Researcher: The target is an Hpt domain-containing protein from Clostridia.

Target sequence: MEKETMLSLERLGVDTESALARFMNNGALYEKFLRRFVQDQNYAALTEAVREGRVQDAFAAAHTLKGVSANLSLTRLTESVSEVVEALRAGDLEAARALMPAVEEAYREITAFLRELPA

Starting nanobody, numbered sequentially along the chain: QVQLQESGGGLVMTGGSLRLSCAVSGRTSSLSDMAWFRQAPGKEREFVSGMILSDDFTYSADSVKDRFTISRDKTKNTVYLQMNSLKPEDTAVYYCAAIAGGFNIRPFQPEGYDYWGQGTQVTVSS

Co-folded model of the target and the binder:
Amino acid sequence: MEKETMLSLERLGVDTESALARFMNNGALYEKFLRRFVQDQNYAALTEAVREGRVQDAFAAAHTLKGVSANLSLTRLTESVSEVVEALRAGDLEAARALMPAVEEAYREITAFLRELPA
Amino acid sequence: QVQLQESGGGLVMTGGSLRLSCAVSGRTSSLSDMAWFRQAPGKEREFVSGMILSDDFTYSADSVKDRFTISRDKTKNTVYLQMNSLKPEDTAVYYCAAIAGGFNIRPFQPEGYDYWGQGTQVTVSS
């Protein structure tokens, strides 16, 4: 993984040190799994479930999105979706809806960056 | 459906070598990743070596990376684990595992894998 890519990830709040440690200090491996994140369906499932008032489905999607984002050390997304997970665990759909803009911003930031990475 | 069958385990002396095989059958074109895990008595299943099938990119846990090599033979639908310089701490049941679809991003955790073999015992004696 190039130094410029690492610096850009850090500006987006990614904890690259913890990520590399988790990925066996293999930057090429970490980058391969980062790119797969663009294909993750849990954000779309979460937004749809919240829009439709499906609390159990929203919780499942949010919980999974939290796990995958934490595995990649996407700290802003992990922290924002964690708040949504706790609201949905409490059954509080209105609180979850109020928290969704932060999740959207973090998700759009990281996925926009990942889509633009050179092959 | 995908089925995985390990073979090649056994008893070996410290410093010896073994090659494990994982025969892959069924709908193999859907697989994105394959890996070897191991489980010693009283311990959790842990990652050993993995391969991204689209470009044969390989990676291994630090404890084995200089001694173990994952590889495959596409014509035989078989994945291998070459294990050299074996130590008593390598004693475990070794499992072959696979990910379908390419959406899993947790390659070091057993929960990230869709298909599992039944395992093969490797015992390294002093």
């Amino acid at each position: 993984m190039e130094k410029e890519t690492m610096l850009s990830l850090e500006r987006l709040g990614v904890d690259t040190e913890s990520a590399l440690a988790r990925f066996m200090n293999n930057g090429a491996l970490y980058e391969k799994f980062l790119r797969r994140f663009v294909q993750d369906q849990n954000y779309a499932a979460l937004t749809e479930a919240v829009r439709e008032g499906r609390v159990q489905d929203a919780f499942a999607a949010a919980h999974t999105l939290k796990g995958v984002s934490a595995n990649l050390s996407l700290t802003r997304l992990t922290e924002s979706v964690s708040e949504v997970v706790e609201a949905l665990r409490a059954g509080d759909l209105e609180a979850a809806r109020a928290l969704m803009p932060a999740v959207e911003e973090a998700y759009r930031e990281i996925t926009a960056f990942l889509r633009e990475l050179p092959a | 459906q995908v089925q995985l069958q390990e073979s090649g385990g056994g008893l070996v002396m410290t410093g010896g070598s073994l090659r494990l095989s994982c025969a892959v059958s069924g709908r193999t074109s859907s697989l994105s990743d394959m890996a070897w895990f191991r489980q010693a008595p009283g311990k959790e299943r842990e990652f050993v070596s993995g391969m991204i099938l689209s470009d044969d990119f390989t990676y291994s846990a630090d404890s084995v990376k200089d001694r173990f090599t994952i590889s495959r033979d596409k014509t035989k639908n078989t994945v291998y684990l070459q294990m050299n310089s074996l130590k008593p701490e390598d004693t475990a049941v070794y499992y072959c595992a696979a990910i379908a679809g390419g959406f899993n991003i947790r390659p070091f955790q057993p929960e990230g894998y869709d298909y599992w073999g039944q395992g093969t015992q490797v015992t390294v004696s002093s």

Modeller: Nothing here is measured; all structures and effects on binding are model predictions.

Researcher: The first step changes serine 32 to proline in the nanobody's CDR1. What happens?

Modeller: It is predicted to be damaging. Either residue only grazes target Arg36, but in CDR3, Asn104 loses its backbone hydrogen bond to that arginine and Ile105 loses some packing. The effect seems indirect.

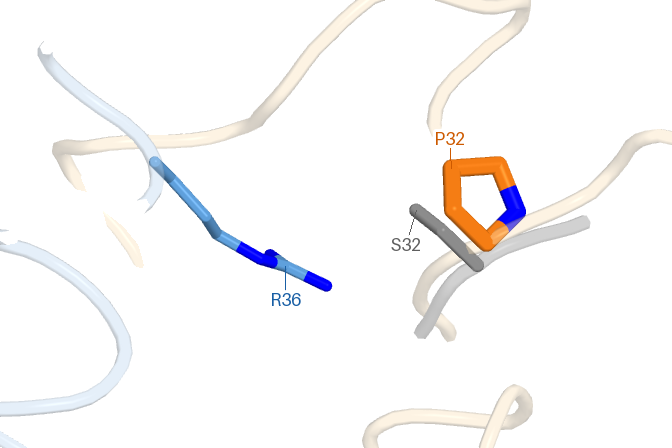
Serine 32 to proline beside target Arg36, with the old side chain gray, the new one orange and the target blue. Only one of the repeated predictions is pictured each time, with dashes for its possible hydrogen bonds; the discussion ignores those that don't recur across predictions.

Researcher: And phenylalanine 108 to leucine, in CDR3?

Modeller: A predicted gain, making this the baseline. The ring touches target Arg22, Phe23, Met24 and Leu29, whereas leucine keeps only Met24. However, binder Ile52 now reaches target Phe33, and binder Tyr59 reaches Met24, so the smaller residue may let CDR2 settle closer.

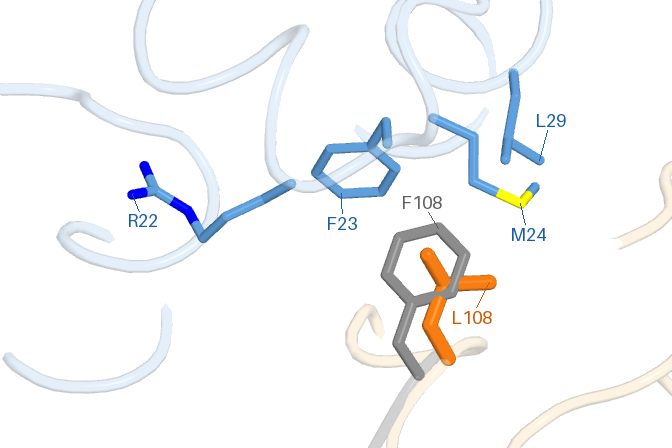
Phenylalanine 108 to leucine, with target Arg22, Phe23, Met24 and Leu29.

Researcher: What about serine 32 to alanine?

Modeller: That brings a predicted loss. The faint contact with target Arg36 persists, but binder Gly102 loses its backbone hydrogen bond there, and binder Phe103 shifts its packing. Both replacements disturb CDR3, suggesting that serine helps position it.

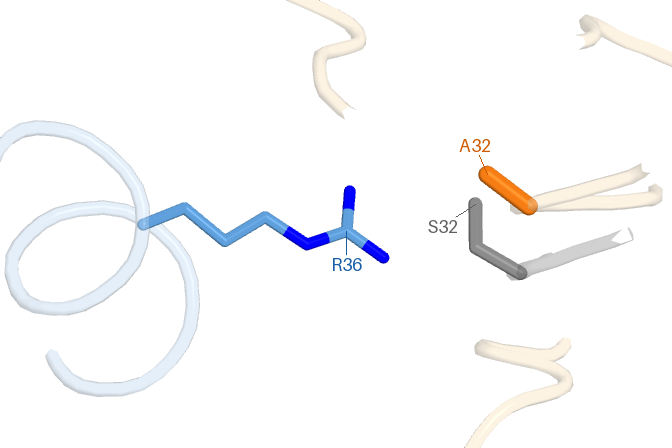
Serine 32 to alanine, with target Arg36.

Researcher: Suppose we combine tyrosine 59 to arginine, glycine 102 to aspartate and proline 107 to serine?

Modeller: The predicted loss is large, with no reliable placement of the nanobody. In the baseline, Tyr59 lies against target Met24 and Leu29, Gly102 bonds to Arg36, and Pro107 meets Phe23 and Phe33. Polar replacements may suit those greasy surfaces poorly, but no substitution can be singled out.

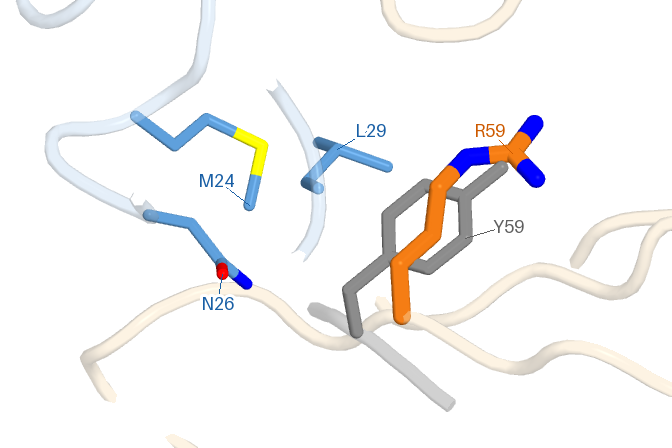
Tyrosine 59 to arginine, with target Met24, Asn26 and Leu29.

Researcher: How does isoleucine 52 to glutamate fare in CDR2?

Modeller: It is predicted to be severely damaging. Glutamate forms salt bridges with target Lys32 and Arg36, but gives up isoleucine's packing on Lys32 and Phe33, and binder Gly102 loses its hydrogen bond. Charge pairing apparently cannot replace a hydrophobic fit here.

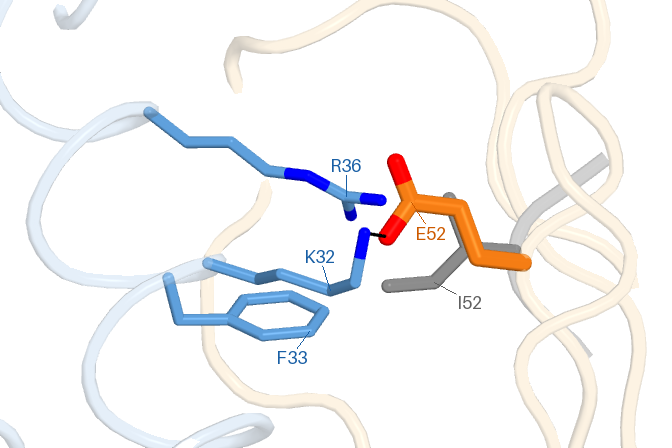
Isoleucine 52 to glutamate, with target Lys32, Phe33 and Arg36.

Researcher: And aspartate 33 to leucine, in CDR1?

Modeller: A large predicted loss. Leucine touches target Phe33 but sacrifices the salt bridge to target Arg36, which also loses its bond to binder Gly102. That arginine probably needs a charged partner.

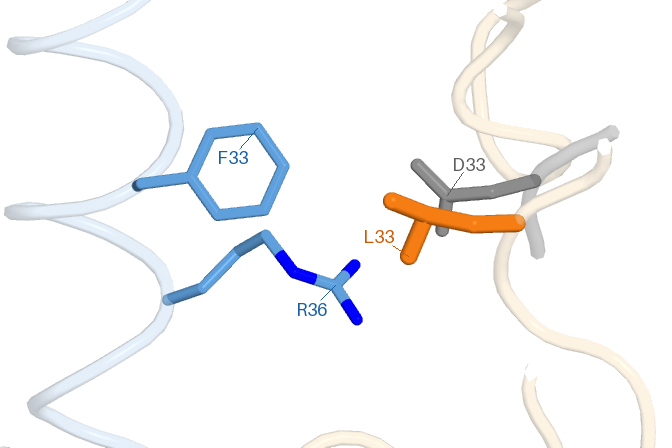
Aspartate 33 to leucine, with target Phe33 and Arg36.

Researcher: What does arginine 106 to phenylalanine do in CDR3?

Modeller: It is predicted to be advantageous and joins Leu108 in the baseline. Arginine rests against target Asn71 alone; the ring also covers Val68, a natural partner for a nonpolar side chain. Binder Phe103 additionally picks up target Arg36, Phe37 and Val68.

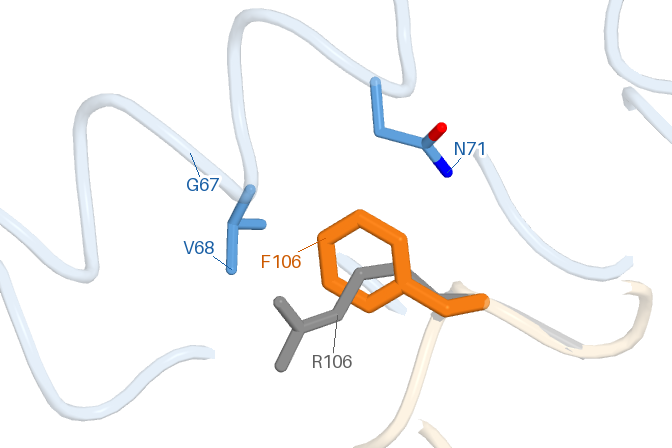
Arginine 106 to phenylalanine, with target Gly67, Val68 and Asn71.

Researcher: Next door, proline 107 to leucine?

Modeller: This gives a predicted loss. Leucine keeps target Phe33 but lets go of Phe23, and binder Phe103 loses its newly acquired contacts. Proline's rigid ring may hold the loop in shape.

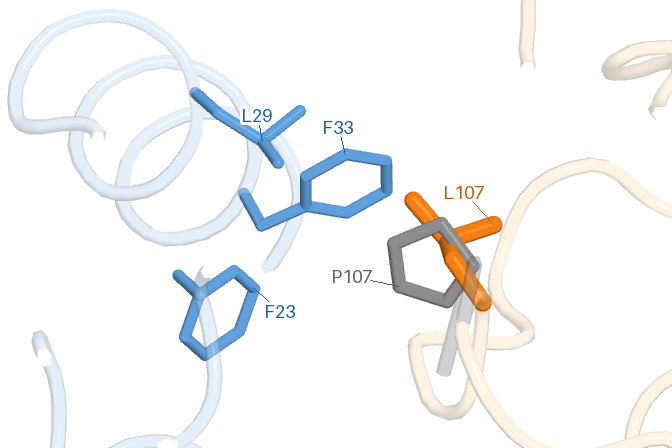
Proline 107 to leucine, with target Phe23, Leu29 and Phe33.

Researcher: How about aspartate 33 to asparagine?

Modeller: The substitution is predicted to be strongly damaging. Asparagine is similar in size and still hydrogen bonds to target Arg36, but cannot form a salt bridge. Together with the leucine result, this points to the negative charge as what matters.

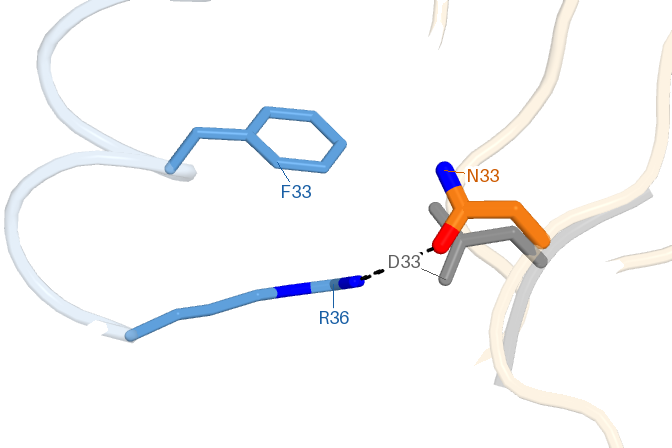
Aspartate 33 to asparagine, with target Phe33 and Arg36.

Researcher: And glycine 102 to arginine?

Modeller: A predicted loss follows. Glycine by now only brushes target Arg36 and Gln39, and arginine finds no lasting partner. Binder Phe103 slips off target Phe37 and Val68, and binder Ile105 off target Phe33, so the loop may need glycine's flexibility or small size.

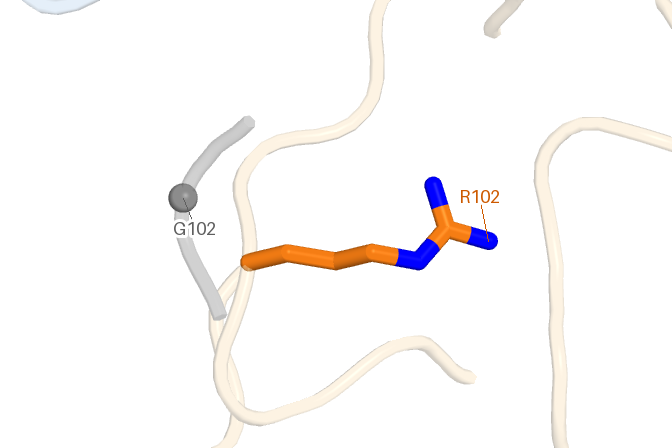
Glycine 102 to arginine, with the old binder laid onto the new pose and no target residue near enough to draw.

Researcher: What comes of isoleucine 52 to phenylalanine, phenylalanine 57 to tyrosine and phenylalanine 103 to glutamine together?

Modeller: The set is predicted to be damaging. Phe52 adds contacts with target Leu29 and Arg36, while Tyr57 trades Ala28 and Leu29 for a hydrogen bond to Asn26. Gln103 merely skims the target around Gln39, and binder Ile105 loses its packing on Asn71. Lost nonpolar contact may outweigh the additions, though the effects cannot be separated.

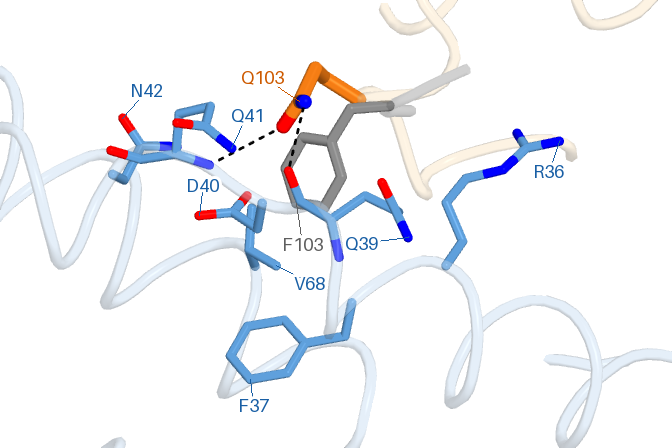
Phenylalanine 103 to glutamine, with target residues including Arg36, Phe37, Gln39 and Val68.

Researcher: What about reversing a charge in CDR2, aspartate 55 to lysine?

Modeller: It is predicted to be tolerated, with no real change, and the baseline keeps aspartate. The salt bridge to target Lys32 disappears and the new lysine makes no stable contact. Unlike the bridge from binder Asp33, this one seems dispensable.

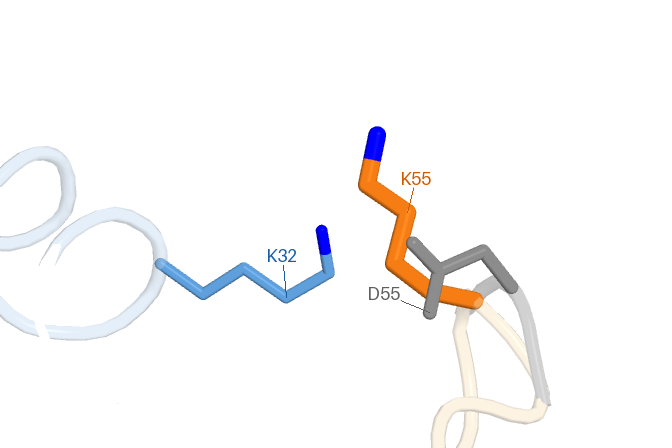
Aspartate 55 to lysine, with target Lys32.

Researcher: Now isoleucine 52 to leucine, phenylalanine 57 to lysine and phenylalanine 106 to tyrosine?

Modeller: Together they cause a large predicted loss, leaving no trustworthy bound structure. The original residues cover target Lys32 and Phe33, the Ala28 and Leu29 patch, and Val68 and Asn71. A lysine near target Lys32 could be repelled, but any of these substitutions might contribute.

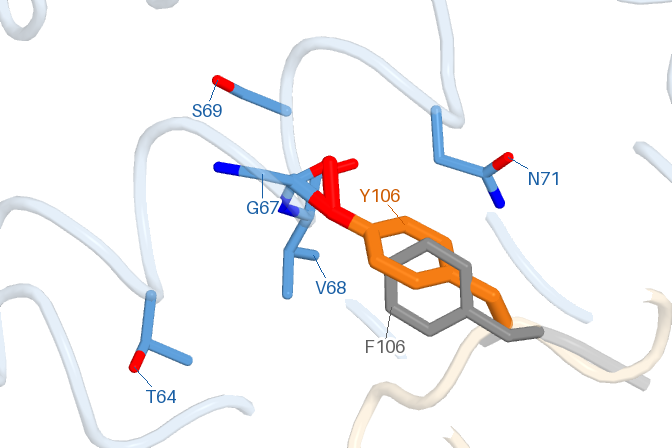
Phenylalanine 106 to tyrosine, with target Thr64, Gly67, Val68, Ser69 and Asn71.

Researcher: And aspartate 55 to isoleucine, phenylalanine 103 to aspartate and proline 107 to asparagine?

Modeller: This is predicted to be heavily damaging, and the binding position is again uncertain. Since binder position 55 accepts lysine, suspicion falls more on removing the CDR3 rings, which lie against target Phe37 and Val68, and Phe23 and Phe33. That remains an inference.

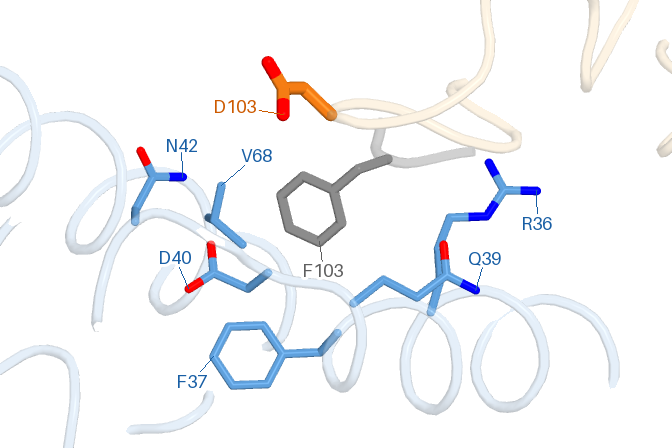
Phenylalanine 103 to aspartate, with the variant laid onto the earlier pose near target residues including Arg36, Phe37, Asp40 and Val68.

Researcher: How do aspartate 56 to glycine, phenylalanine 103 to tyrosine and isoleucine 105 to valine fare together?

Modeller: They yield a predicted gain and become the baseline. Binder position 56 has no persistent target contact before or after. Tyr103 leaves target Arg36, Phe37, Asp40 and Val68 to lie against Gln39 and Gln41, polar surroundings that may suit its hydroxyl. Val105 sheds some packing but retains target Phe33, Val68, Leu72 and the backbone hydrogen bond to Asn71. These contacts do not clearly explain the gain or assign the credit.

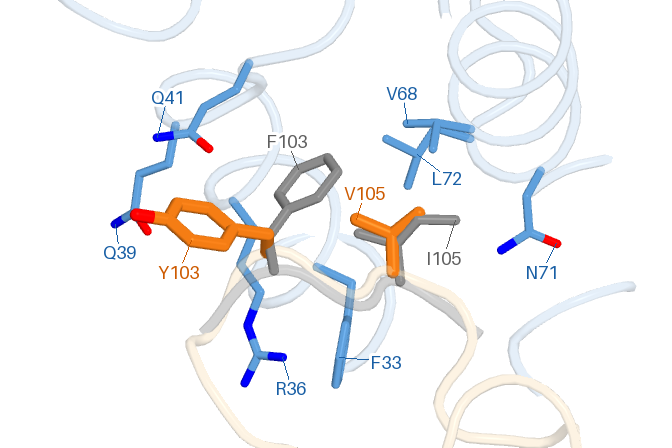
Isoleucine 105 to valine and phenylalanine 103 to tyrosine, with target Phe33, Arg36, Gln39, Gln41, Val68, Asn71 and Leu72.

Researcher: Which design is best overall?

Modeller: That one, carrying Gly56, Tyr103, Val105, Phe106 and Leu108. It shows a large predicted gain over the start, with a confidently modelled interface.

Its sequence is: QVQLQESGGGLVMTGGSLRLSCAVSGRTSSLSDMAWFRQAPGKEREFVSGMILSDGFTYSADSVKDRFTISRDKTKNTVYLQMNSLKPEDTAVYYCAAIAGGYNVFPLQPEGYDYWGQGTQVTVSS

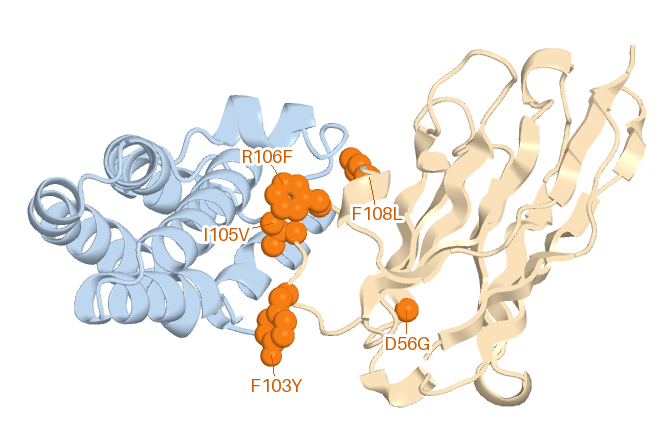
The final complex, with the target pale blue, the binder pale orange and side chains that differ from the start as orange spheres.

Researcher: So what does this target want from a binder?

Modeller: The predictions favor a largely hydrophobic surface with one well-placed negative charge. That charge is binder Asp33, paired with target Arg36, which also bonds to the backbone of binder Asn104.

In CDR3, they favor an aromatic residue at 103, a branched nonpolar one at 105 against target Phe33, Val68 and Leu72, phenylalanine at 106 over Val68 and Asn71, proline at 107 against Phe23 and Phe33, and leucine at 108 beside Met24. Binder Ile52, Phe57, Tyr59 and framework Phe47 complete the packing along the target from Met24 to Phe33, while binder position 55 appears forgiving.

They argue against neutralizing the binder's Asp33, putting a charge at 52, or replacing its Ser32, Gly102 or Pro107, which seem to support the shape of CDR3.